# Minibinder substitutions against a Rhizobiaceae histidine kinase

The target is a histidine kinase from Rhizobiaceae, or possibly one domain of it.

Target sequence: MASRTDRLFLTEISTDRMPDAGLFTWDLNSDLVYADSALAELFGLDPAETQHGLPVQVYLERVHPDDAPRLAKQINDAIIAEHPTVQEYRSRKADGSYVNVSAFGRCFRDRNNNPVHYAGIVMAMDDKPVAATH

Starting binder: SNKERILKYLEDVLEKLQSEYKDNDERFKKFKELNKDKEGTKKYKEEHDSMLNGLDGVSDFIQFLKDFIEIMKKQ

Predicted complex (target, then binder):
């Protein structure tokens, strides 16, 4: 049964090249983020670990320090929102360089309107220097 | 281009999720048919609601992807 993916919204797409985008599901109760192999490869993480869940701090620690306070507020607002939102920020890749990313996601809620998951897509937009503006 | 690669990836994801949804929907229908005589039990309700919640969640995420793909195509 596909119950393994009914709460995580993940699937796997094979590719031989560095990915430009990947999927994530953030379980708001456990604070674990589940990500497909495309997203793991983009950020130099082990796909087996990302698919079993890693603390959200693993991803937040990759955020450029100048973007981190703003992003923290935007994430809190995104969880409260009842519509999809976009966050743009710089994230550290496997090689230590920064890439501009756009995260497009929404909060998914249970029948009592409680946030359960925040899920979406992370996209690497261009391989620009860290000083790029949004 | 980067946009074309992202769209290809998202369309492949969407196709695979739609296929998985279809398979899971058929399993749910079969579960209801095979367990029709157990309707009203707590065990049946728990499994039924779990499967239904999973289907609804995946359906919502599929629609989210469709909407985003359309936004990207318009840019």
């Amino acid at each position: 049964m596909a119950s393994r993916t009914d709460r995580l919204f993940l699937t796997e797409i094979s590719t031989d090249r560095m990915p430009d985008a990947g999927l994530f599901t953030w379980d708001l109760n456990s604070d674990l983020v589940y990500a497909d192999s495309a997203l793991a490869e983009l950020f130099g993480l082990d796909p087996a670990e990302t698919q079993h869940g890693l603390p959200v701090q693993v991803y937040l620690e990759r955020v450029h320090p100048d973007d981190a306070p703003r992003l923290a507020k935007q994430i809190n607002d995104a969880i409260i929102a009842e519509h999809p939102t976009v966050q743009e920020y710089r994230s550290r890749k496997a090689d230590g360089s920064y890439v501009n990313v756009s995260a497009f996601g929404r909060c998914f809620r249970d029948r009592n309107n409680n946030p359960v998951h925040y899920a979406g897509i992370v996209m690497a937009m261009d391989d620009k220097p860290v000083a790029a503006t949004h | 281009s980067n946009k074309e690669r992202i769209l290809k990836y998202l369309e492949d994801v969407l196709e695979k999720l739609q296929s998985e949804y279809k398979d899971n929907d058929e399993r749910f229908k079969k579960f209801k048919e095979l367990n029709k005589d157990k309707e009203g039990t707590k065990k049946y309700k728990e499994e039924h609601d779990s499967m239904l919640n999973g289907l609804d969640g995946v359906s919502d995420f599929i629609q989210f992807l469709k909407d985003f793909i359309e936004i990207m195509k318009k840019q």

All structures and binding outcomes here are computed predictions, and none has been checked by experiment.

## Mutant 1: R5D, K16F, F68W

With R5D, K16F and F68W in place, predicted binding falls far below that of the starting design, the first baseline. In that design, binder R5 forms a salt bridge with target D20, binder K16 lies against target T11 and I13, and binder F68 covers target F104, I121 and M123. The mutant cannot be placed reliably. Aspartate may repel target D20, and tryptophan may be too bulky, but neither is tested alone.

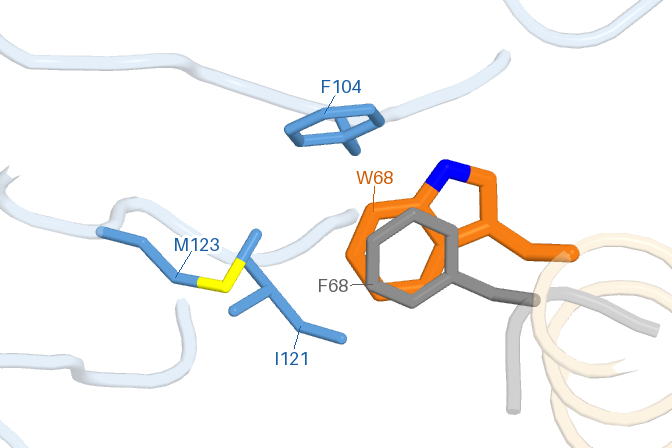
F68W beside target F104, I121 and M123, with the old side chain in gray, the new one in orange and target residues in blue. Each close-up shows one of several predicted models, with close polar atoms joined by dashes; some don't hold up in repeat predictions, and the text doesn't count them.

## Mutant 2: R5K, Y9W, G54R

The expected effect of R5K, Y9W and G54R on affinity is detrimental. Binder Y9, on helix 1, hydrogen-bonds to target D36 and the backbone of L23. In a shifted pose, tryptophan bonds to target T15 and the D16 backbone instead, while binder K5 gives up the salt bridge to target D20. A new bond from binder R54 to the target D6 backbone apparently does not compensate.

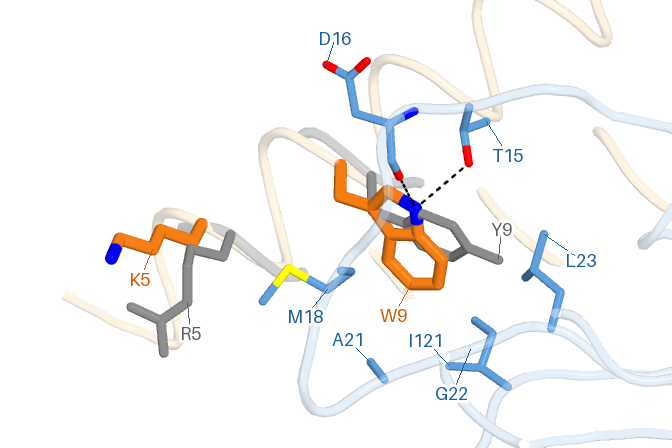
Y9W and R5K with target T15, D16, M18 and L23.

## Mutant 3: N2K, Q18E

In modelled binding, the N2K, Q18E mutant is improved. Binder N2 hydrogen-bonds to target D20; the longer lysine rests against that residue, bonds to the target A124 backbone and forms a salt bridge with target D126. Binder position 18 makes no lasting contact either way, so a positive charge near these acidic loops is the likelier, though unproven, explanation. Both substitutions enter the baseline.

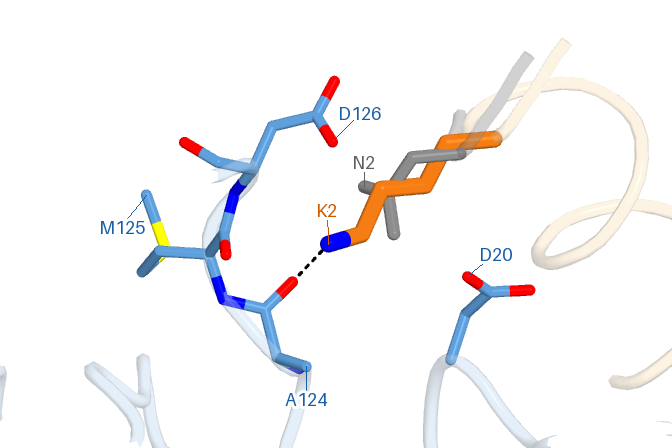
N2K with target D20, A124, M125 and D126.

## Mutant 4: Y9E, L17Y, E20D

Between the baseline and the Y9E, L17Y, E20D mutant, the better predicted binder is the baseline, by far. Glutamate at binder position 9 loses the tyrosine's hydrogen bonds and touches only target M18. Shortening binder E20 removes its bonds to target T11, while binder Y17 meets target F9 just as leucine does. The salt bridge from binder K2 to target D126 also disappears.

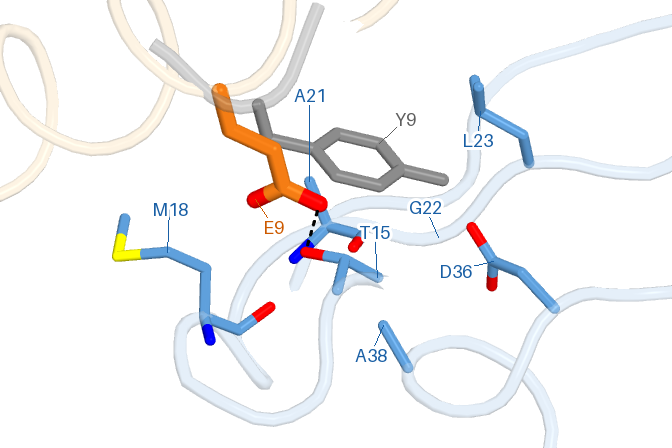
Y9E with target M18, L23, D36 and A38.

## Mutant 5: V13A, I71L

Consider V13A with I71L, a pair that tends to leave predicted binding alone. Binder V13 sits against target I13 and L23, whereas alanine only grazes L23, which suggests that the valine's packing contributes little. Neither side chain at binder position 71 holds a contact here. The baseline is kept.

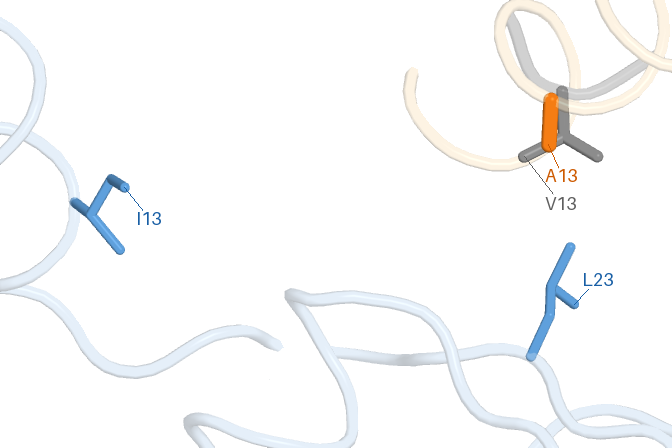
V13A with target I13 and L23.

## Mutant 6: D56K, F64Y

In the D56K, F64Y mutant, computed recognition of the target is poorer than in the baseline. Both sites are on helix 2. Reversing the charge of binder D56 replaces its salt bridge to target R111 with a like-charge pairing, although the lysine bonds to the target R109 backbone. Binder Y64 keeps most of the phenylalanine's contacts and adds a bond to the target F104 backbone. Either substitution could be responsible.

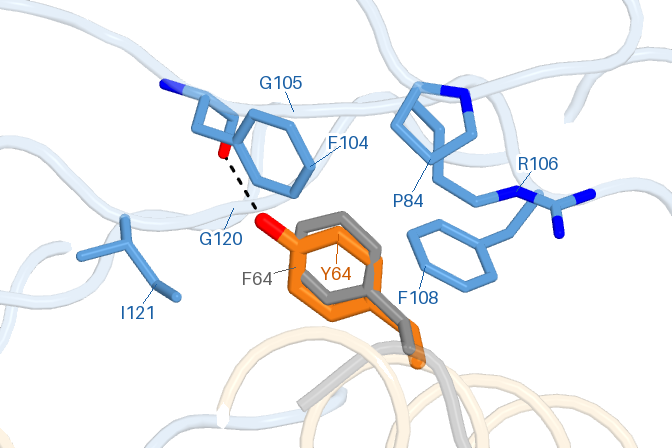
F64Y with target P84, F104, R106, F108 and I121.

## Mutant 7: V13L, L52F, F68M

With V13L, L52F and F68M in place, modelled binding drops sharply. In the baseline, binder V13 touches target I13 and L23, binder L52 touches target R111, and binder F68 covers a hydrophobic patch on the target's strands. Crowding from the larger residues or loss of the ring at position 68 may be at fault, but there is no dependable model of the complex to check.

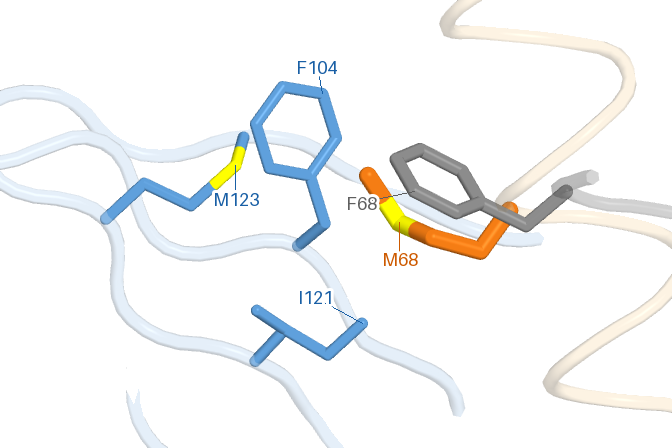
F68M with target F104, I121 and M123.

## Mutant 8: Y9D, F61Y, L65K

The predicted effect of Y9D, F61Y and L65K on affinity is severely detrimental, and no trustworthy bound arrangement emerges. Aspartate removes the ring and hydroxyl of binder Y9. In the baseline, binder F61 nestles among target L8, F9, L23, F108 and A119, and binder L65 meets target I121. Burying a hydroxyl or a charge against these nonpolar residues is plausibly costly too.

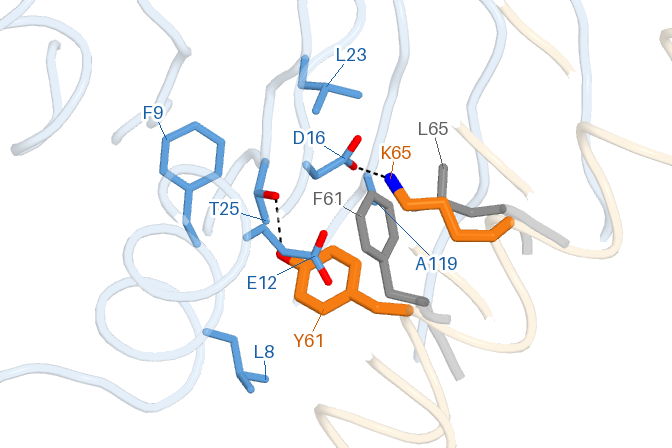
F61Y and L65K with target L8, F9, L23, T25 and A119.

## Mutant 9: G57H, L65F

Binding of the G57H, L65F mutant is predicted to be impaired. Locally, contacts grow: binder H57 reaches target F108 and H117, and binder F65 touches target L23 as well as I121. On helix 1, however, binder I6 loses target A21, and binder Y9 and V13 stop packing against target L23. Extra bulk on one helix may keep the other from seating.

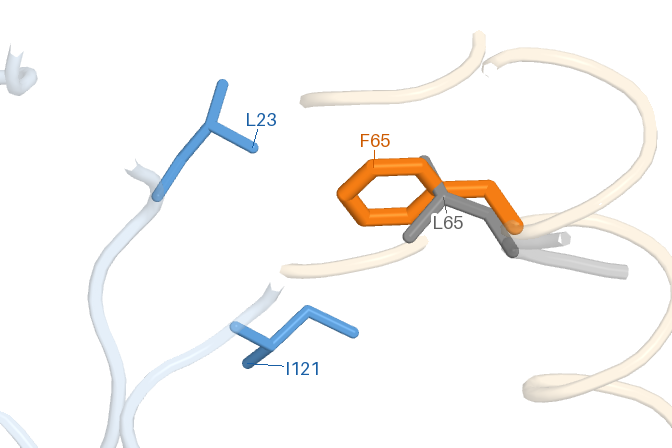
L65F with target L23 and I121.

## Mutant 10: L52D, F64Y

Of the baseline and the L52D, F64Y mutant, the baseline is expected to bind much better. Binder D52 turns a packing contact with target R111 into a salt bridge, yet the pose moves. Binder Y64 bonds to the target G105 backbone and leaves target F108, G120 and I121, and binder F68 also loses I121. The added hydroxyl may suit this surface poorly, as in mutant 6, though neither mutant isolates it.

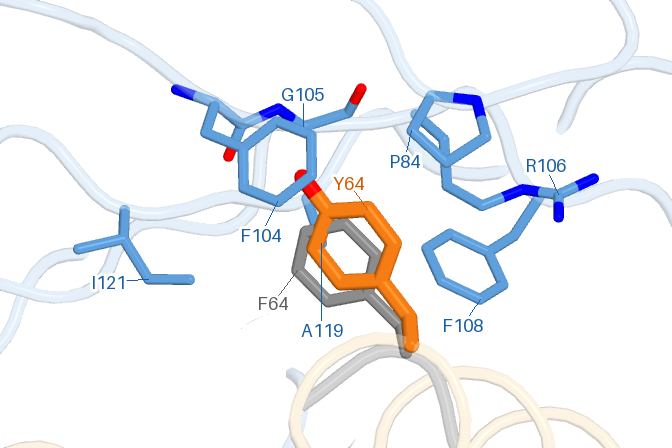
F64Y with target F104, G105, R106, F108 and I121.

## Mutant 11: K2E, K16I

Consider K2E with K16I, which greatly worsens computed binding. The binder's placement becomes uncertain, so only the old contacts offer clues. Glutamate would put a negative charge where binder K2 meets target D20 and D126, making repulsion a reasonable guess. Isoleucine may also disturb the contact of binder K16 with target T11 and I13.

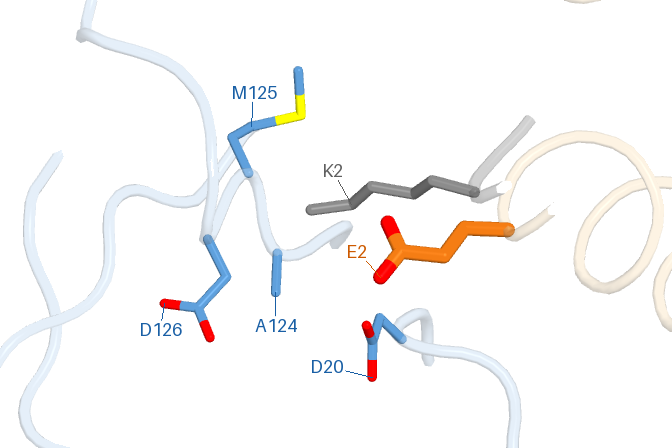
K2E with target D20, A124, M125 and D126.

## Mutant 12: Y9Q, L52I

In the Y9Q, L52I mutant, predicted recognition of the target is weaker than in the baseline. Binder Q9 bonds to the target A21 backbone but reproduces neither the ring's broad packing nor the bonds to target L23 and D36. Binder I52 loses touch with target R111. Hydrogen-bonding ability alone seems insufficient at position 9.

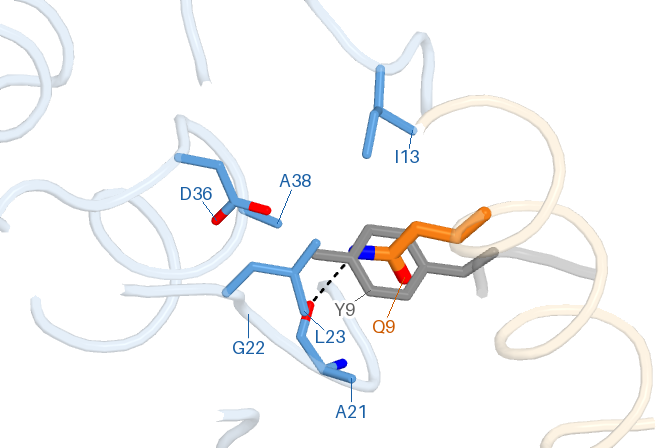
Y9Q with target A21, G22, L23 and D36.

## Mutant 13: Y9H, L17I, L52A

With Y9H, L17I and L52A in place, expected binding falls steeply. Contact thins at every changed site: binder H9 only brushes target A21 and D36, binder I17 no longer reaches target F9, and binder A52 scarcely meets target R111. Histidine is aromatic, but it appears too short to span the tyrosine's site.

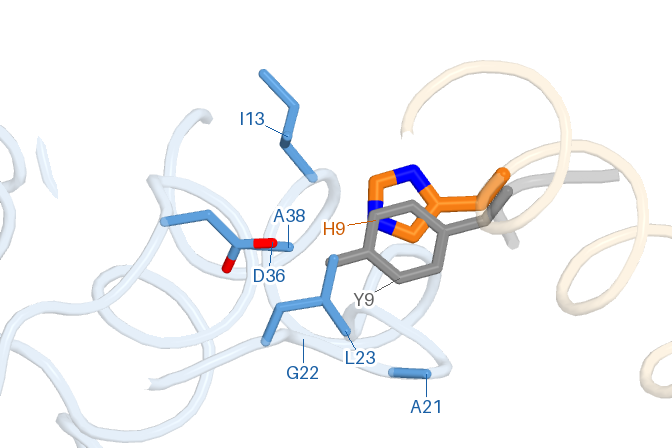
Y9H with target A21, L23, D36 and A38.

## Mutant 14: Y9R, F61M, L65F

The modelled effect of Y9R, F61M and L65F on affinity is strongly detrimental. Binder R9 gains a salt bridge to target D36, but in a displaced pose and without the tyrosine's packing against target A21, G22 and A38. Binder M61 loses target L8, F9 and L23, and binder F65 moves from target I121 to target L10. The new charge pair does not seem to repay the disrupted hydrophobic fit.

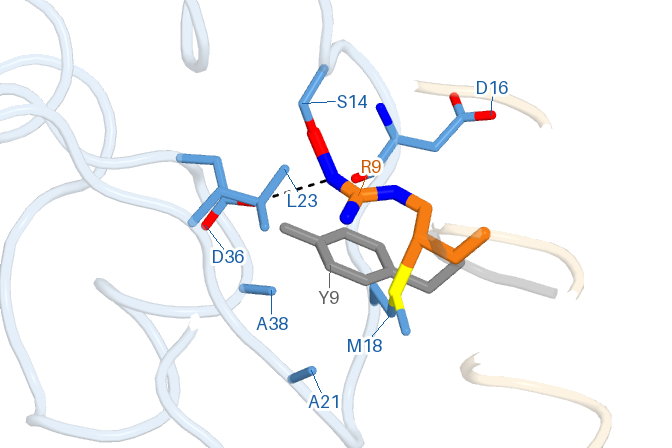
Y9R with target S14, D16, M18, L23 and D36.

## Mutant 15: K2T, E20D, F68L

In predicted binding, the K2T, E20D, F68L mutant is badly impaired. Binder T2 still touches target D20 but reaches neither A124 nor D126. Aspartate at binder position 20 again loses the bonds to target T11. Binder L68 retains target F104 but not I121 or M123. Each new side chain has less reach, and the losses may add up.

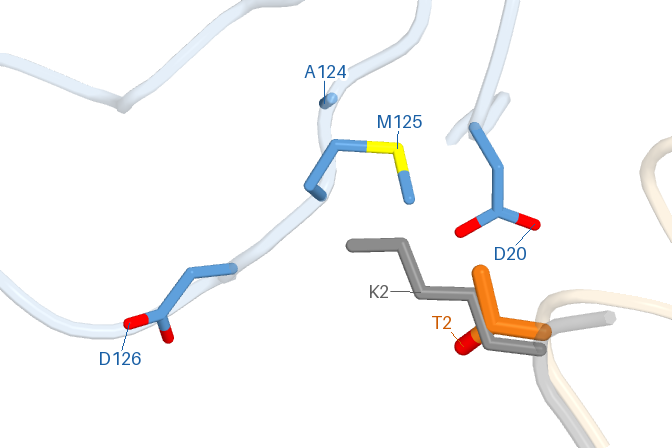
K2T with target D20, A124, M125 and D126.

## Mutant 16: K2L, R5L, D56L

Between the baseline and the K2L, R5L, D56L mutant, the predictions favor the baseline by a wide margin. The leucines remove salt bridges to target D126, D20 and R111, respectively. Binder L5 and L56 still lean on target R17 and R111, but the binder shifts and its I6 loses target D20 and A21. Nonpolar side chains look ill-suited to this charged rim.

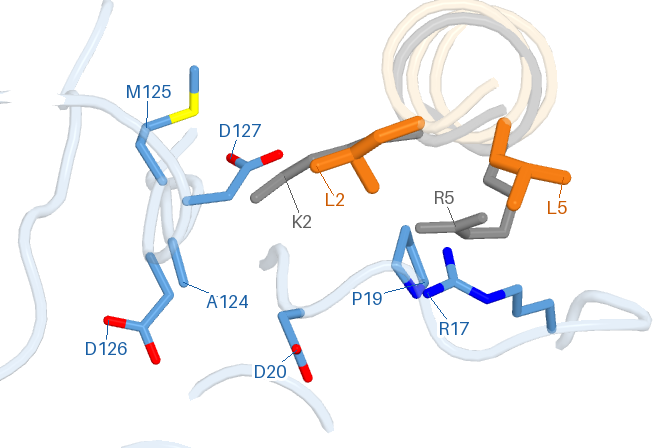
K2L and R5L with target R17, P19, D20, D126 and D127.

## Mutant 17: L17Y, S19K, G54H

Consider L17Y, S19K and G54H, which together tend to improve predicted binding. None of the new side chains holds a contact, although the old binder L17 touches target F9. Elsewhere, binder L10 gains target L23, and binder D60 packs against and hydrogen-bonds to target H117. The salt bridge from binder D56 to target R111 is lost, as is some packing by binder F61 and F64. The contacts do not clearly explain the gain. All three substitutions join the baseline.

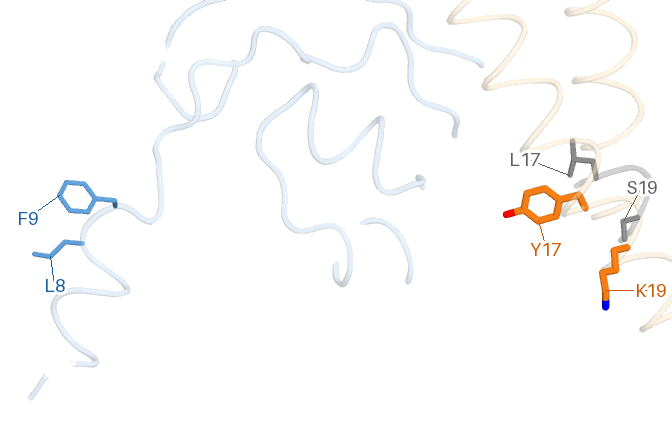
L17Y and S19K with target L8 and F9.

## Mutant 18: K2N, V13A, I71L

In the K2N, V13A, I71L mutant, modelled recognition of the target roughly equals that of the baseline, which is kept. Binder N2 only skims target D20 and A124, binder A13 trades target L23 for I13, and binder L71 preserves a contact with target F104. In this baseline, binder K2 already lacks its salt bridge to target D126, which may explain why reverting it is tolerated.

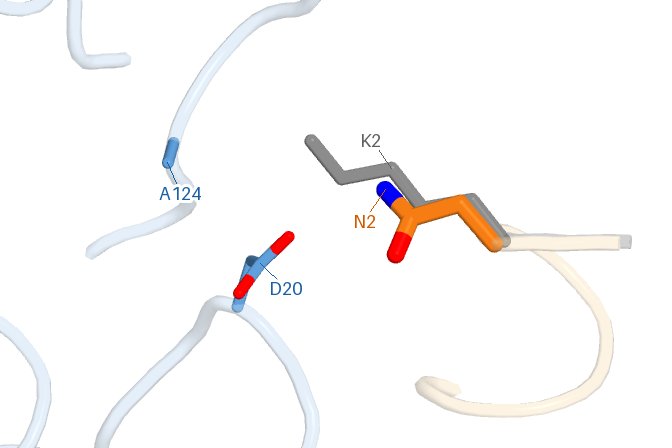
K2N with target D20 and A124, the old binder overlaid on the new pose.

## Mutant 19: K2R, F68G

With K2R and F68G in place, computed binding falls. Binder R2 stays against target D20, touches M125 and forms a salt bridge with D126. Glycine, however, strips away the binder ring that covers target F104, I121 and M123, and it generally destabilizes helices. F68G is therefore the likelier cause, and neither substitution is kept.

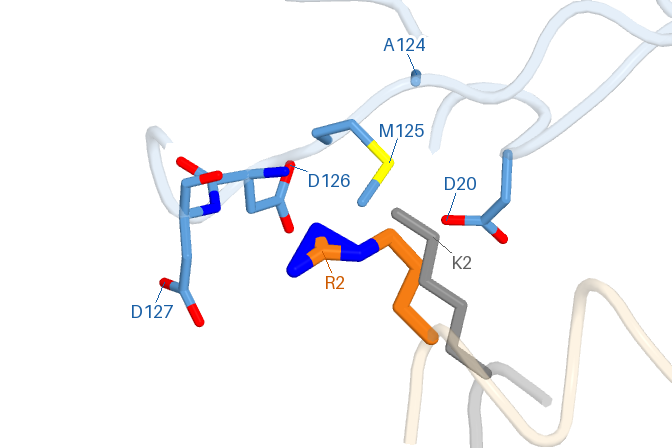
K2R with target D20, M125 and D126.

## The resulting design

The best design is mutant 17, which carries N2K, L17Y, Q18E, S19K and G54H. Its interface is modelled with confidence, and it is predicted to bind better than the starting design.

Final sequence: SKKERILKYLEDVLEKYEKEYKDNDERFKKFKELNKDKEGTKKYKEEHDSMLNHLDGVSDFIQFLKDFIEIMKKQ

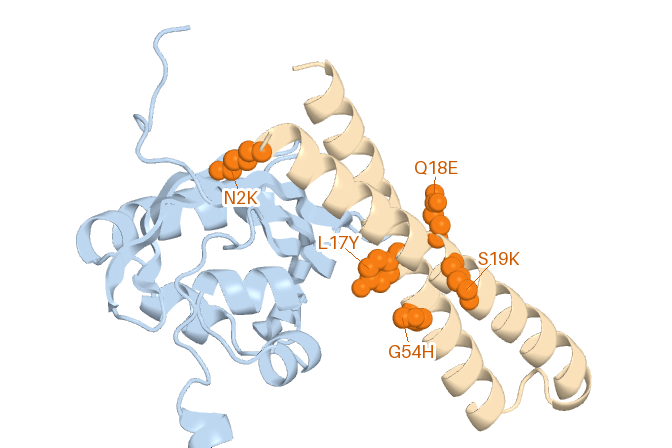
The whole final complex, with the target in pale blue, the binder in pale orange and side chains that differ from the start as orange spheres.

## What this target wants from a binder

The predictions favor a hydrophobic face laid across the target's strands. Binder F61, F64 and F68 cover a surface that includes target L23, F104, F108, A119, I121 and M123, supported by the aliphatic binder residues I6, L10 and L65. They also favor tyrosine at binder position 9, where ring packing combines with hydrogen bonds to target D36 and the L23 backbone. Every mutant that replaces Y9, F61, F64, L65 or F68 fares worse, although each carries other substitutions too.

At the rim, the models favor polar partners: binder R5 for target D20, binder D60 for target H117, and lysine at binder position 2 near the acidic loops, where asparagine can also serve. Binder positions 13 and 71 tolerate alanine and leucine, respectively.

The predictions argue against acidic or leucine residues at binder positions 2 and 5, hydroxyls or charges on the hydrophobic face, extra bulk at position 65, and loss of the ring at position 68. A new hydrogen bond or salt bridge is not expected to help when it comes at the expense of the central packing.